Engineer: The target is a phasin family protein from a species of Alkalilimnicola, and the design is an 88-residue minibinder.

Target sequence: MYAEIINKTTEQFQQLQAPVKQFNSLVVDHMDKLTQFQLDAAQSYAELGMQNLRAALEVKQPQDLQQYVGQQKSVAETVSKKLNDDATTLVALNKGFVEGVQKLAEEAKPVAAEAPKAKPAARKSAARKSA

Starting binder: SSALEAAEEQIKEMKKYLEKFKKEKVLSEEDLKTMEEAIKRAEENLEGAKKGDPWALILLMAGLNALAPLVALTEFGHFLKEAAKNNN

Structure prediction before any mutation:
Amino acid sequence: MYAEIINKTTEQFQQLQAPVKQFNSLVVDHMDKLTQFQLDAAQSYAELGMQNLRAALEVKQPQDLQQYVGQQKSVAETVSKKLNDDATTLVALNKGFVEGVQKLAEEAKPVAAEAPKAKPAARKSAARKSA
Amino acid sequence: SSALEAAEEQIKEMKKYLEKFKKEKVLSEEDLKTMEEAIKRAEENLEGAKKGDPWALILLMAGLNALAPLVALTEFGHFLKEAAKNNN
């Protein structure tokens, strides 16, 4: 009788530890992916600015100016595309994390529903006996 | 003129950003030298434009129009790096 209660309580405690460890792993993985994305993306923005600045520094004759001005639309389009692509990647990363957390929460529900309700019954039993 | 006064103020702002980017280490040494060269060229063109050289004025505007987006793009990249530090 006591051995069965101890074993069942131990099993339920161990079952709750696995979802917590899996959640921590999801968070670490997401932070790692997010950090790598942010660091990689950060380098590209300054590079685009520097490429355009170097193009401006090559303007020495009036025909160079026409070429430089003509490039400004393409530069703006490239920057806009990178911003949009980076935003799309970020949304995908966040969506993947949220979906992983939701899946883990669904897997944890059977463990929480099976949590023992013996505490109220044991108190009632003890109070009746002590009378 | 008020246009040349505005350009002079913009050059002062670009010098402040150059020093900020050196301190924050957000640009390579080669890129910092290129930005510094662009600012120095803008100063030379400002002096030419003050003397009535219309080509100097055109080059001044082209240089400042390239420096402004560089500053904005570099600041955004720095923001992403700072955000990455907060993930840990």

Where does the binder sit?

Analyst: Its second and third helices lie along a largely helical, hydrophobic stretch of the target, from M31 to L83, with a loop at V59 to Q61. Every structure and outcome here is computed, and none is measured in an assay.

Engineer: What do T34I, A62R and L70V do to the starting binder?

Analyst: The mutant comes out far behind in the prediction. Originally, binder T34 touches target M50, A62 grazes target A56 and Y68, and L70 rests on target G49 and M50. The mutant has no reliable placement, so the responsible mutation is unclear. The start remains the working design.

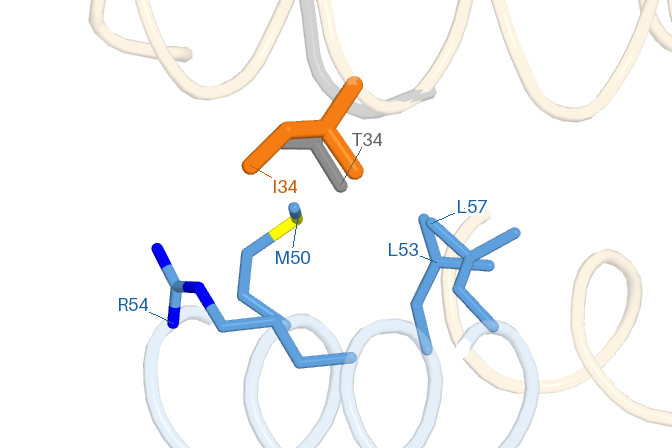
Binder T34I near target M50, L53, R54 and L57, with the old side chain gray, the new one orange and target residues blue. Only one of the repeated predictions is pictured each time, with dashes for its possible hydrogen bonds; the description keeps to bonds found in a majority of the models.

Engineer: And D31E, L73R and A83T?

Analyst: Predicted binding is greatly reduced, with no dependable pose. Binder D31 normally forms a salt bridge with target R54, L73 lies against target Y45, L48 and V79, and A83 brushes target Q38. Glutamate keeps the charge, whereas arginine brings one to a hydrophobic patch, making L73R a plausible but unproven cause.

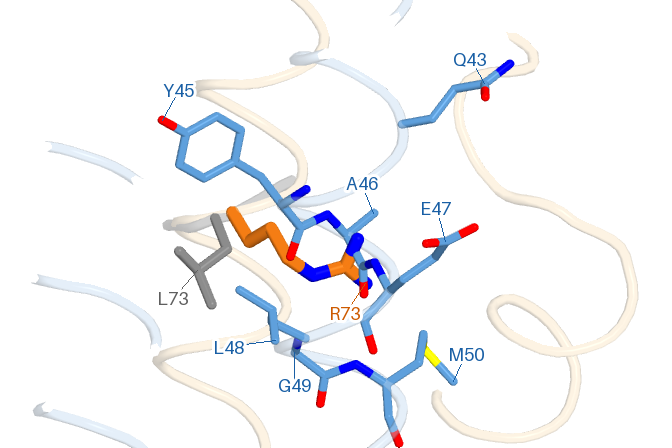
Binder L73R, overlaid on the earlier pose, near target Y45, L48 and G49.

Engineer: How about W55E with N87L?

Analyst: The pair scores far below the working design and finds no convincing pose. Binder W55 covers target V59, Q61, P62 and L65, while N87 hydrogen-bonds to target T35 and Q38. Glutamate lacks the broad ring and leucine lacks the amide, so either could matter.

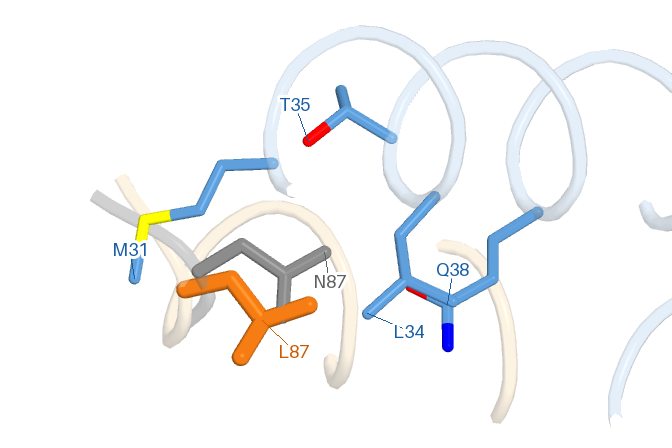
Binder N87L beside target M31, L34, T35 and Q38.

Engineer: What about R41M and N87M?

Analyst: They are predicted to be strongly deleterious, leaving the placement uncertain. Binder R41 leans on target L57 and hydrogen-bonds to its backbone. Methionine can supply packing, but cannot replace the hydrogen-bond donors of R41 or N87.

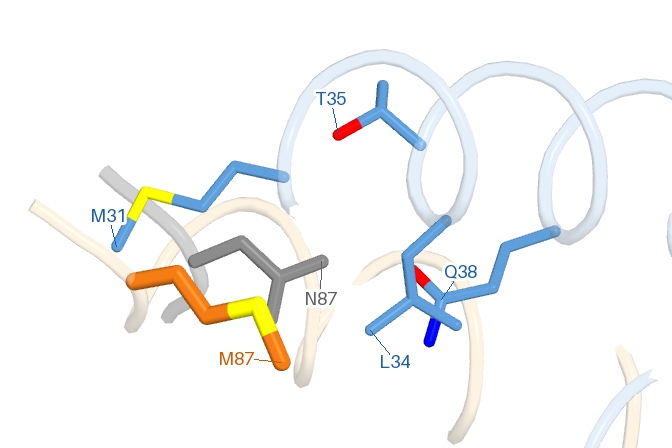
Binder N87M beside target M31, L34, T35 and Q38.

Engineer: N45H together with L70T?

Analyst: That mutant falls far behind in the prediction, without a trustworthy pose. Binder N45 has no consistent target contact. Threonine is shorter and more polar than L70 and may cover target G49 and M50 poorly, though N45H could contribute too.

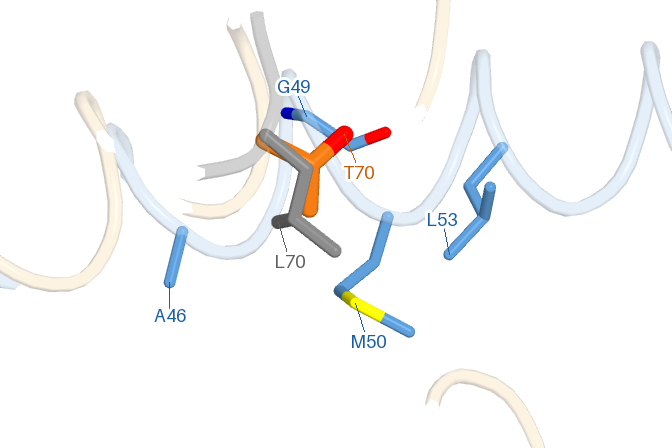
Binder L70T near target A46, G49, M50 and L53.

Engineer: What happens with T34I and M61Q?

Analyst: Predicted binding is improved, and this becomes the working design. Binder I34 keeps target M50 and adds R54, plausibly because isoleucine offers more nonpolar surface to their long side chains. Binder position 61 has no lasting target contact before or after, and L80 gains target Q38. The contacts point toward T34I, but neither mutation is tested alone.

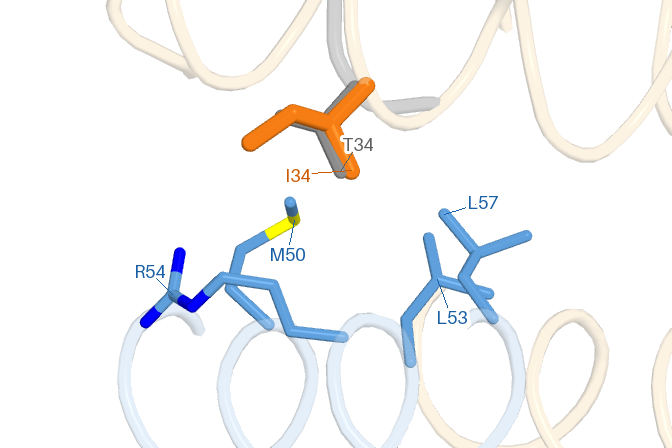
Binder T34I beside target M50, L53, R54 and L57.

Engineer: And M35Q by itself?

Analyst: It scores far below the new working design, and the pose becomes unreliable. Binder M35 only grazes target L53, which hardly explains so large a loss. Perhaps methionine supports the binder's own helix packing in a way polar glutamine cannot.

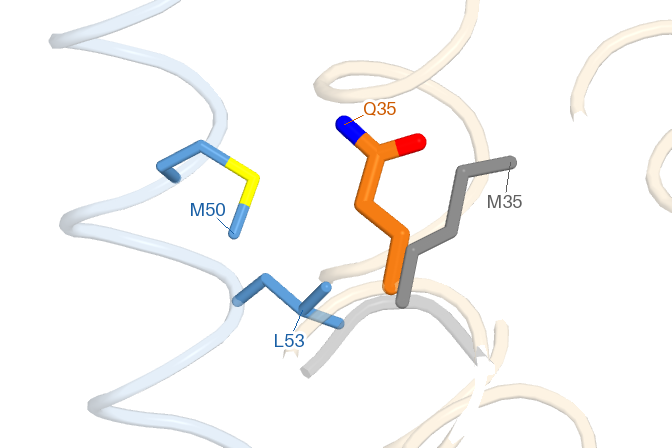
Binder M35Q, overlaid on the earlier pose, near target M50 and L53.

Engineer: How do L27A, L67Y and L73R fare?

Analyst: Predicted binding drops sharply, with no settled pose. Binder L27, in a loop, skims target A46, L67 meets target L53, and L73 contacts target Y45 and V79. Arginine again faces nonpolar partners, but the bulkier tyrosine or smaller alanine could also be responsible.

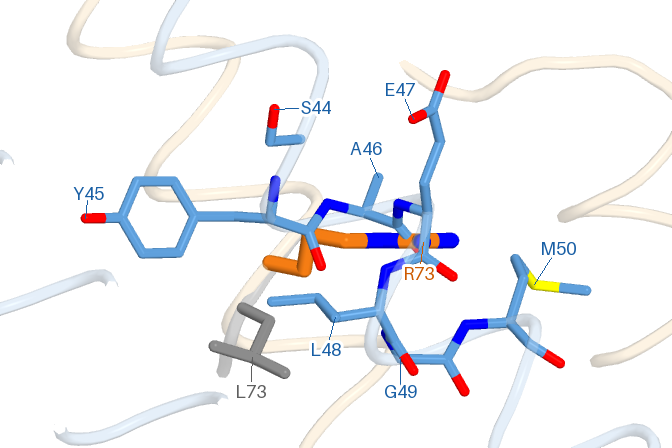
Binder L73R, overlaid on the earlier pose, near target Y45, A46 and L48.

Engineer: What does F76K do?

Analyst: It comes out ahead in the prediction and joins the working design. Binder K76 touches target Y45 and L83 just as phenylalanine does, while binder L80 loses target A42. The contacts don't explain the gain. Possibly lysine's carbon chain provides enough packing while its charged tip stays in water.

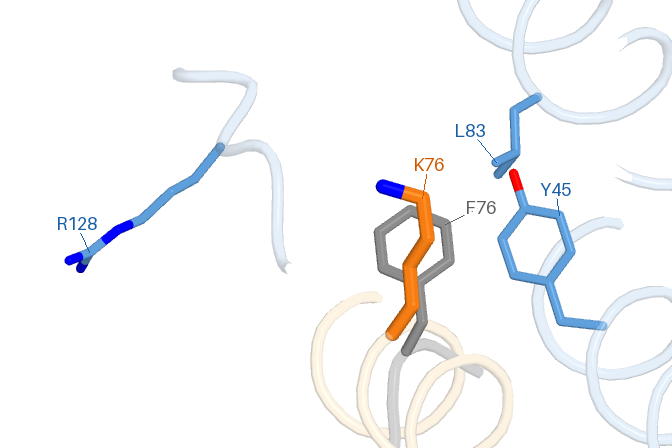
Binder F76K with target Y45, L83 and R128.

Engineer: What about A66D, A83G and A84F?

Analyst: The mutant lands far behind in the prediction, with no credible placement. Binder A66 faces target L53, an awkward neighbor for aspartate. A84 nestles against target T35, Q38 and L39, where phenylalanine may not fit, and glycine at binder position 83 could loosen the helix. Their effects cannot be separated.

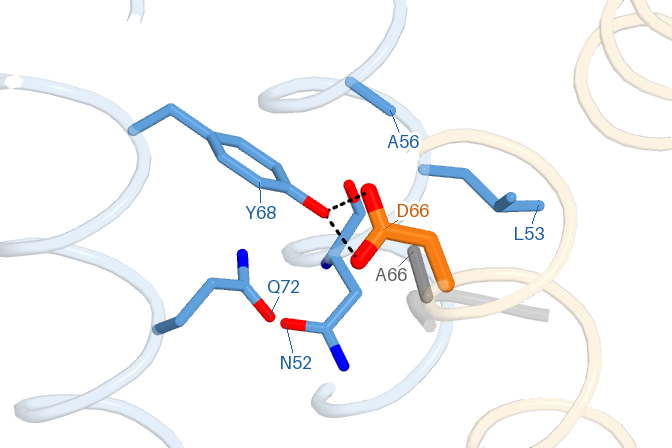
Binder A66D near target N52, L53, A56, Y68 and Q72.

Engineer: And L70V alone?

Analyst: It is predicted to be strongly deleterious. Valine still touches target G49 and M50, and binder I34 gains target L53. However, binder L73 loses target L48, A84 loses packing with target Q38, and N87 loses target L34. The shorter, branched side chain may shift how the whole third helix sits. It could also account for the earlier loss alongside T34I and A62R.

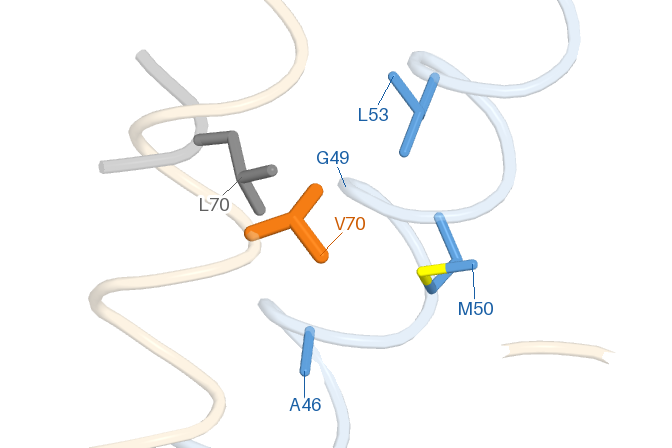
Binder L70V beside target A46, G49, M50 and L53.

Engineer: R41M, W55M and L73V?

Analyst: Together they score far below the working design, and no pose is dependable. The binder gives up R41's hydrogen-bond donor for target L57, W55's ring over target V59 to P62 and L65, and some of L73's reach toward target Y45, L48 and V79. Hydrophobic character alone appears insufficient for this set.

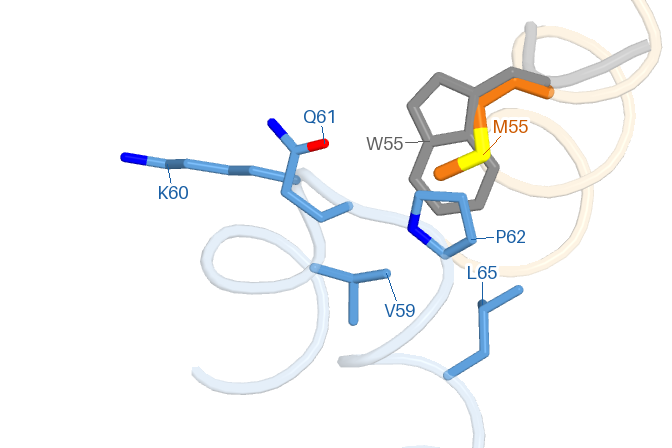
Binder W55M near target V59, K60, Q61, P62 and L65.

Engineer: How about W55F, K76F and N87S?

Analyst: Predicted binding is much reduced. Binder F55 keeps target K60, Q61 and P62 but loses V59 and L65. The restored F76 touches target Y45 without L83. S87 only brushes target T35 and Q38, losing asparagine's hydrogen bonds and its packing on M31 and L34. Binder N88 gains a hydrogen bond to target T35, but the smaller side chains seem to weaken both ends of the interface.

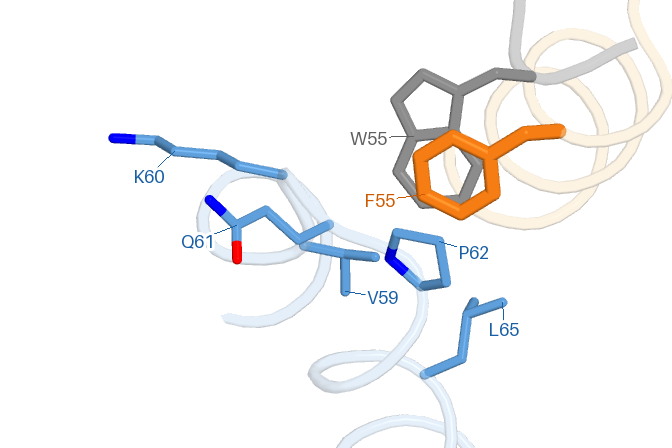
Binder W55F beside target V59, K60, Q61, P62 and L65.

Engineer: What do L80V, K81R and A84G do?

Analyst: They put the mutant far behind in the prediction, its placement unresolved. Binder L80 lies on target Q38, A41 and Y45, K81 on target A42, and A84 on target T35, Q38 and L39. Arginine keeps the charge, but valine and glycine both remove packing surface, which may be the cost.

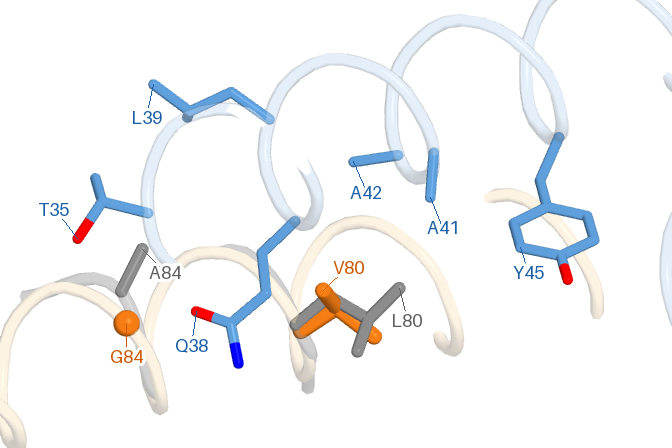
Binder L80V and A84G near target T35, Q38, L39, A41, A42 and Y45.

Engineer: And A38L with A84L?

Analyst: The pair is predicted to be highly deleterious and yields no reliable pose. Binder A38 sits against target L53 and L57, and A84 is close enough for a backbone hydrogen bond to target Q38. Leucine may crowd either spot.

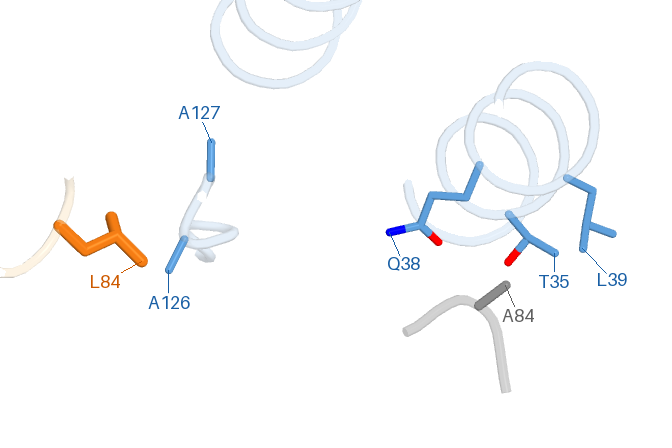
Binder A84L, overlaid on the earlier pose, near target T35, Q38 and L39.

Engineer: What does L70E do?

Analyst: It scores far below the working design. Glutamate keeps target G49 and M50 and adds L53, while binder I34 gains target L53 and E37 gains target L57. Extra contact need not help, since a carboxylate against nonpolar residues probably pays a price for shedding water.

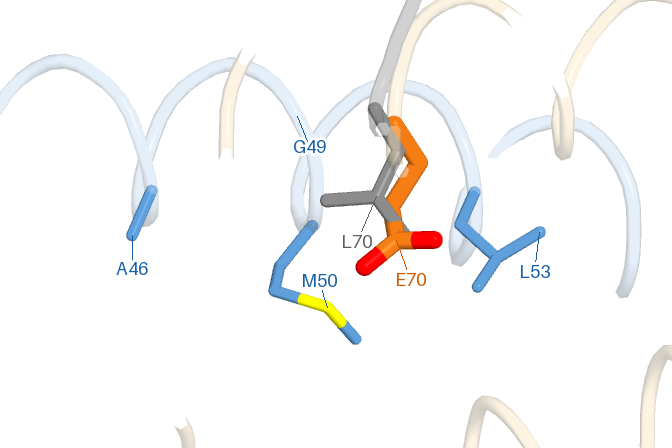
Binder L70E beside target A46, G49, M50 and L53.

Engineer: What about G48A, A62R and P69A?

Analyst: The mutant comes out ahead in the prediction and becomes the working design. Binder R62 rests on target Y68, which alanine only grazes. Binder position 48 still has no steady contact, and position 69 still skims target N52. Binder L80 regains target A42, while A84 loses packing with target Q38. Arginine suits an aromatic neighbor, and alanine favors helices more than glycine or proline does, so any of the three may help.

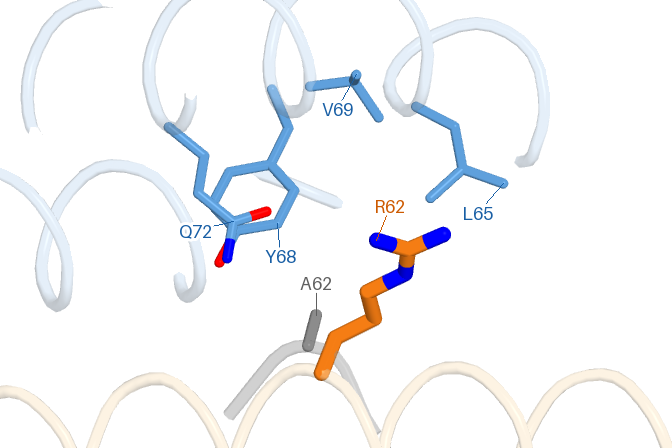
Binder A62R beside target L65, Y68, V69 and Q72.

Engineer: Which design is best overall?

Analyst: This one, carrying T34I, G48A, M61Q, A62R, P69A and F76K. It scores far above the start, with a confidently predicted interface.

Final binder: SSALEAAEEQIKEMKKYLEKFKKEKVLSEEDLKIMEEAIKRAEENLEAAKKGDPWALILLQRGLNALAALVALTEKGHFLKEAAKNNN

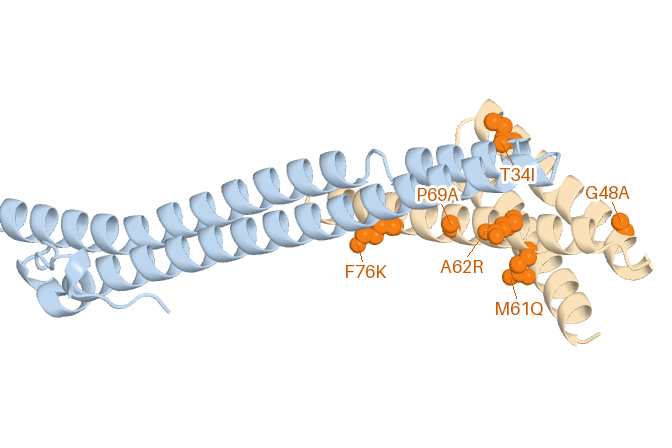
The final complex, with the target pale blue, the binder pale orange and side chains that differ from the start as orange spheres.

Engineer: So what does this target want from a binder?

Analyst: The predictions favor a nonpolar center with polar anchors around it. The clearest requirement is leucine at binder position 70, over target G49 and M50, where valine and glutamate each do much worse. Single mutations also favor methionine over glutamine at binder position 35, and lysine over phenylalanine at 76, beside target Y45.

The remaining preferences rest on combined mutations and contacts. They favor binder leucines at 67, 73 and 80 along target L53, L48 and Y45, and tryptophan at 55 over the target's loop. Small alanines suit the close approaches at binder positions 38, 66 and 84. The binder's polar anchors are D31 for target R54, R41 for the backbone of target L57, and N87 for target T35 and Q38. Binder I34 and R62 appear in improved mutants, as do alanines replacing helical glycine and proline.

The predictions argue against putting charge in the nonpolar center, shrinking the large packing residues, crowding the close-fitting alanines or removing the anchors' hydrogen bonds.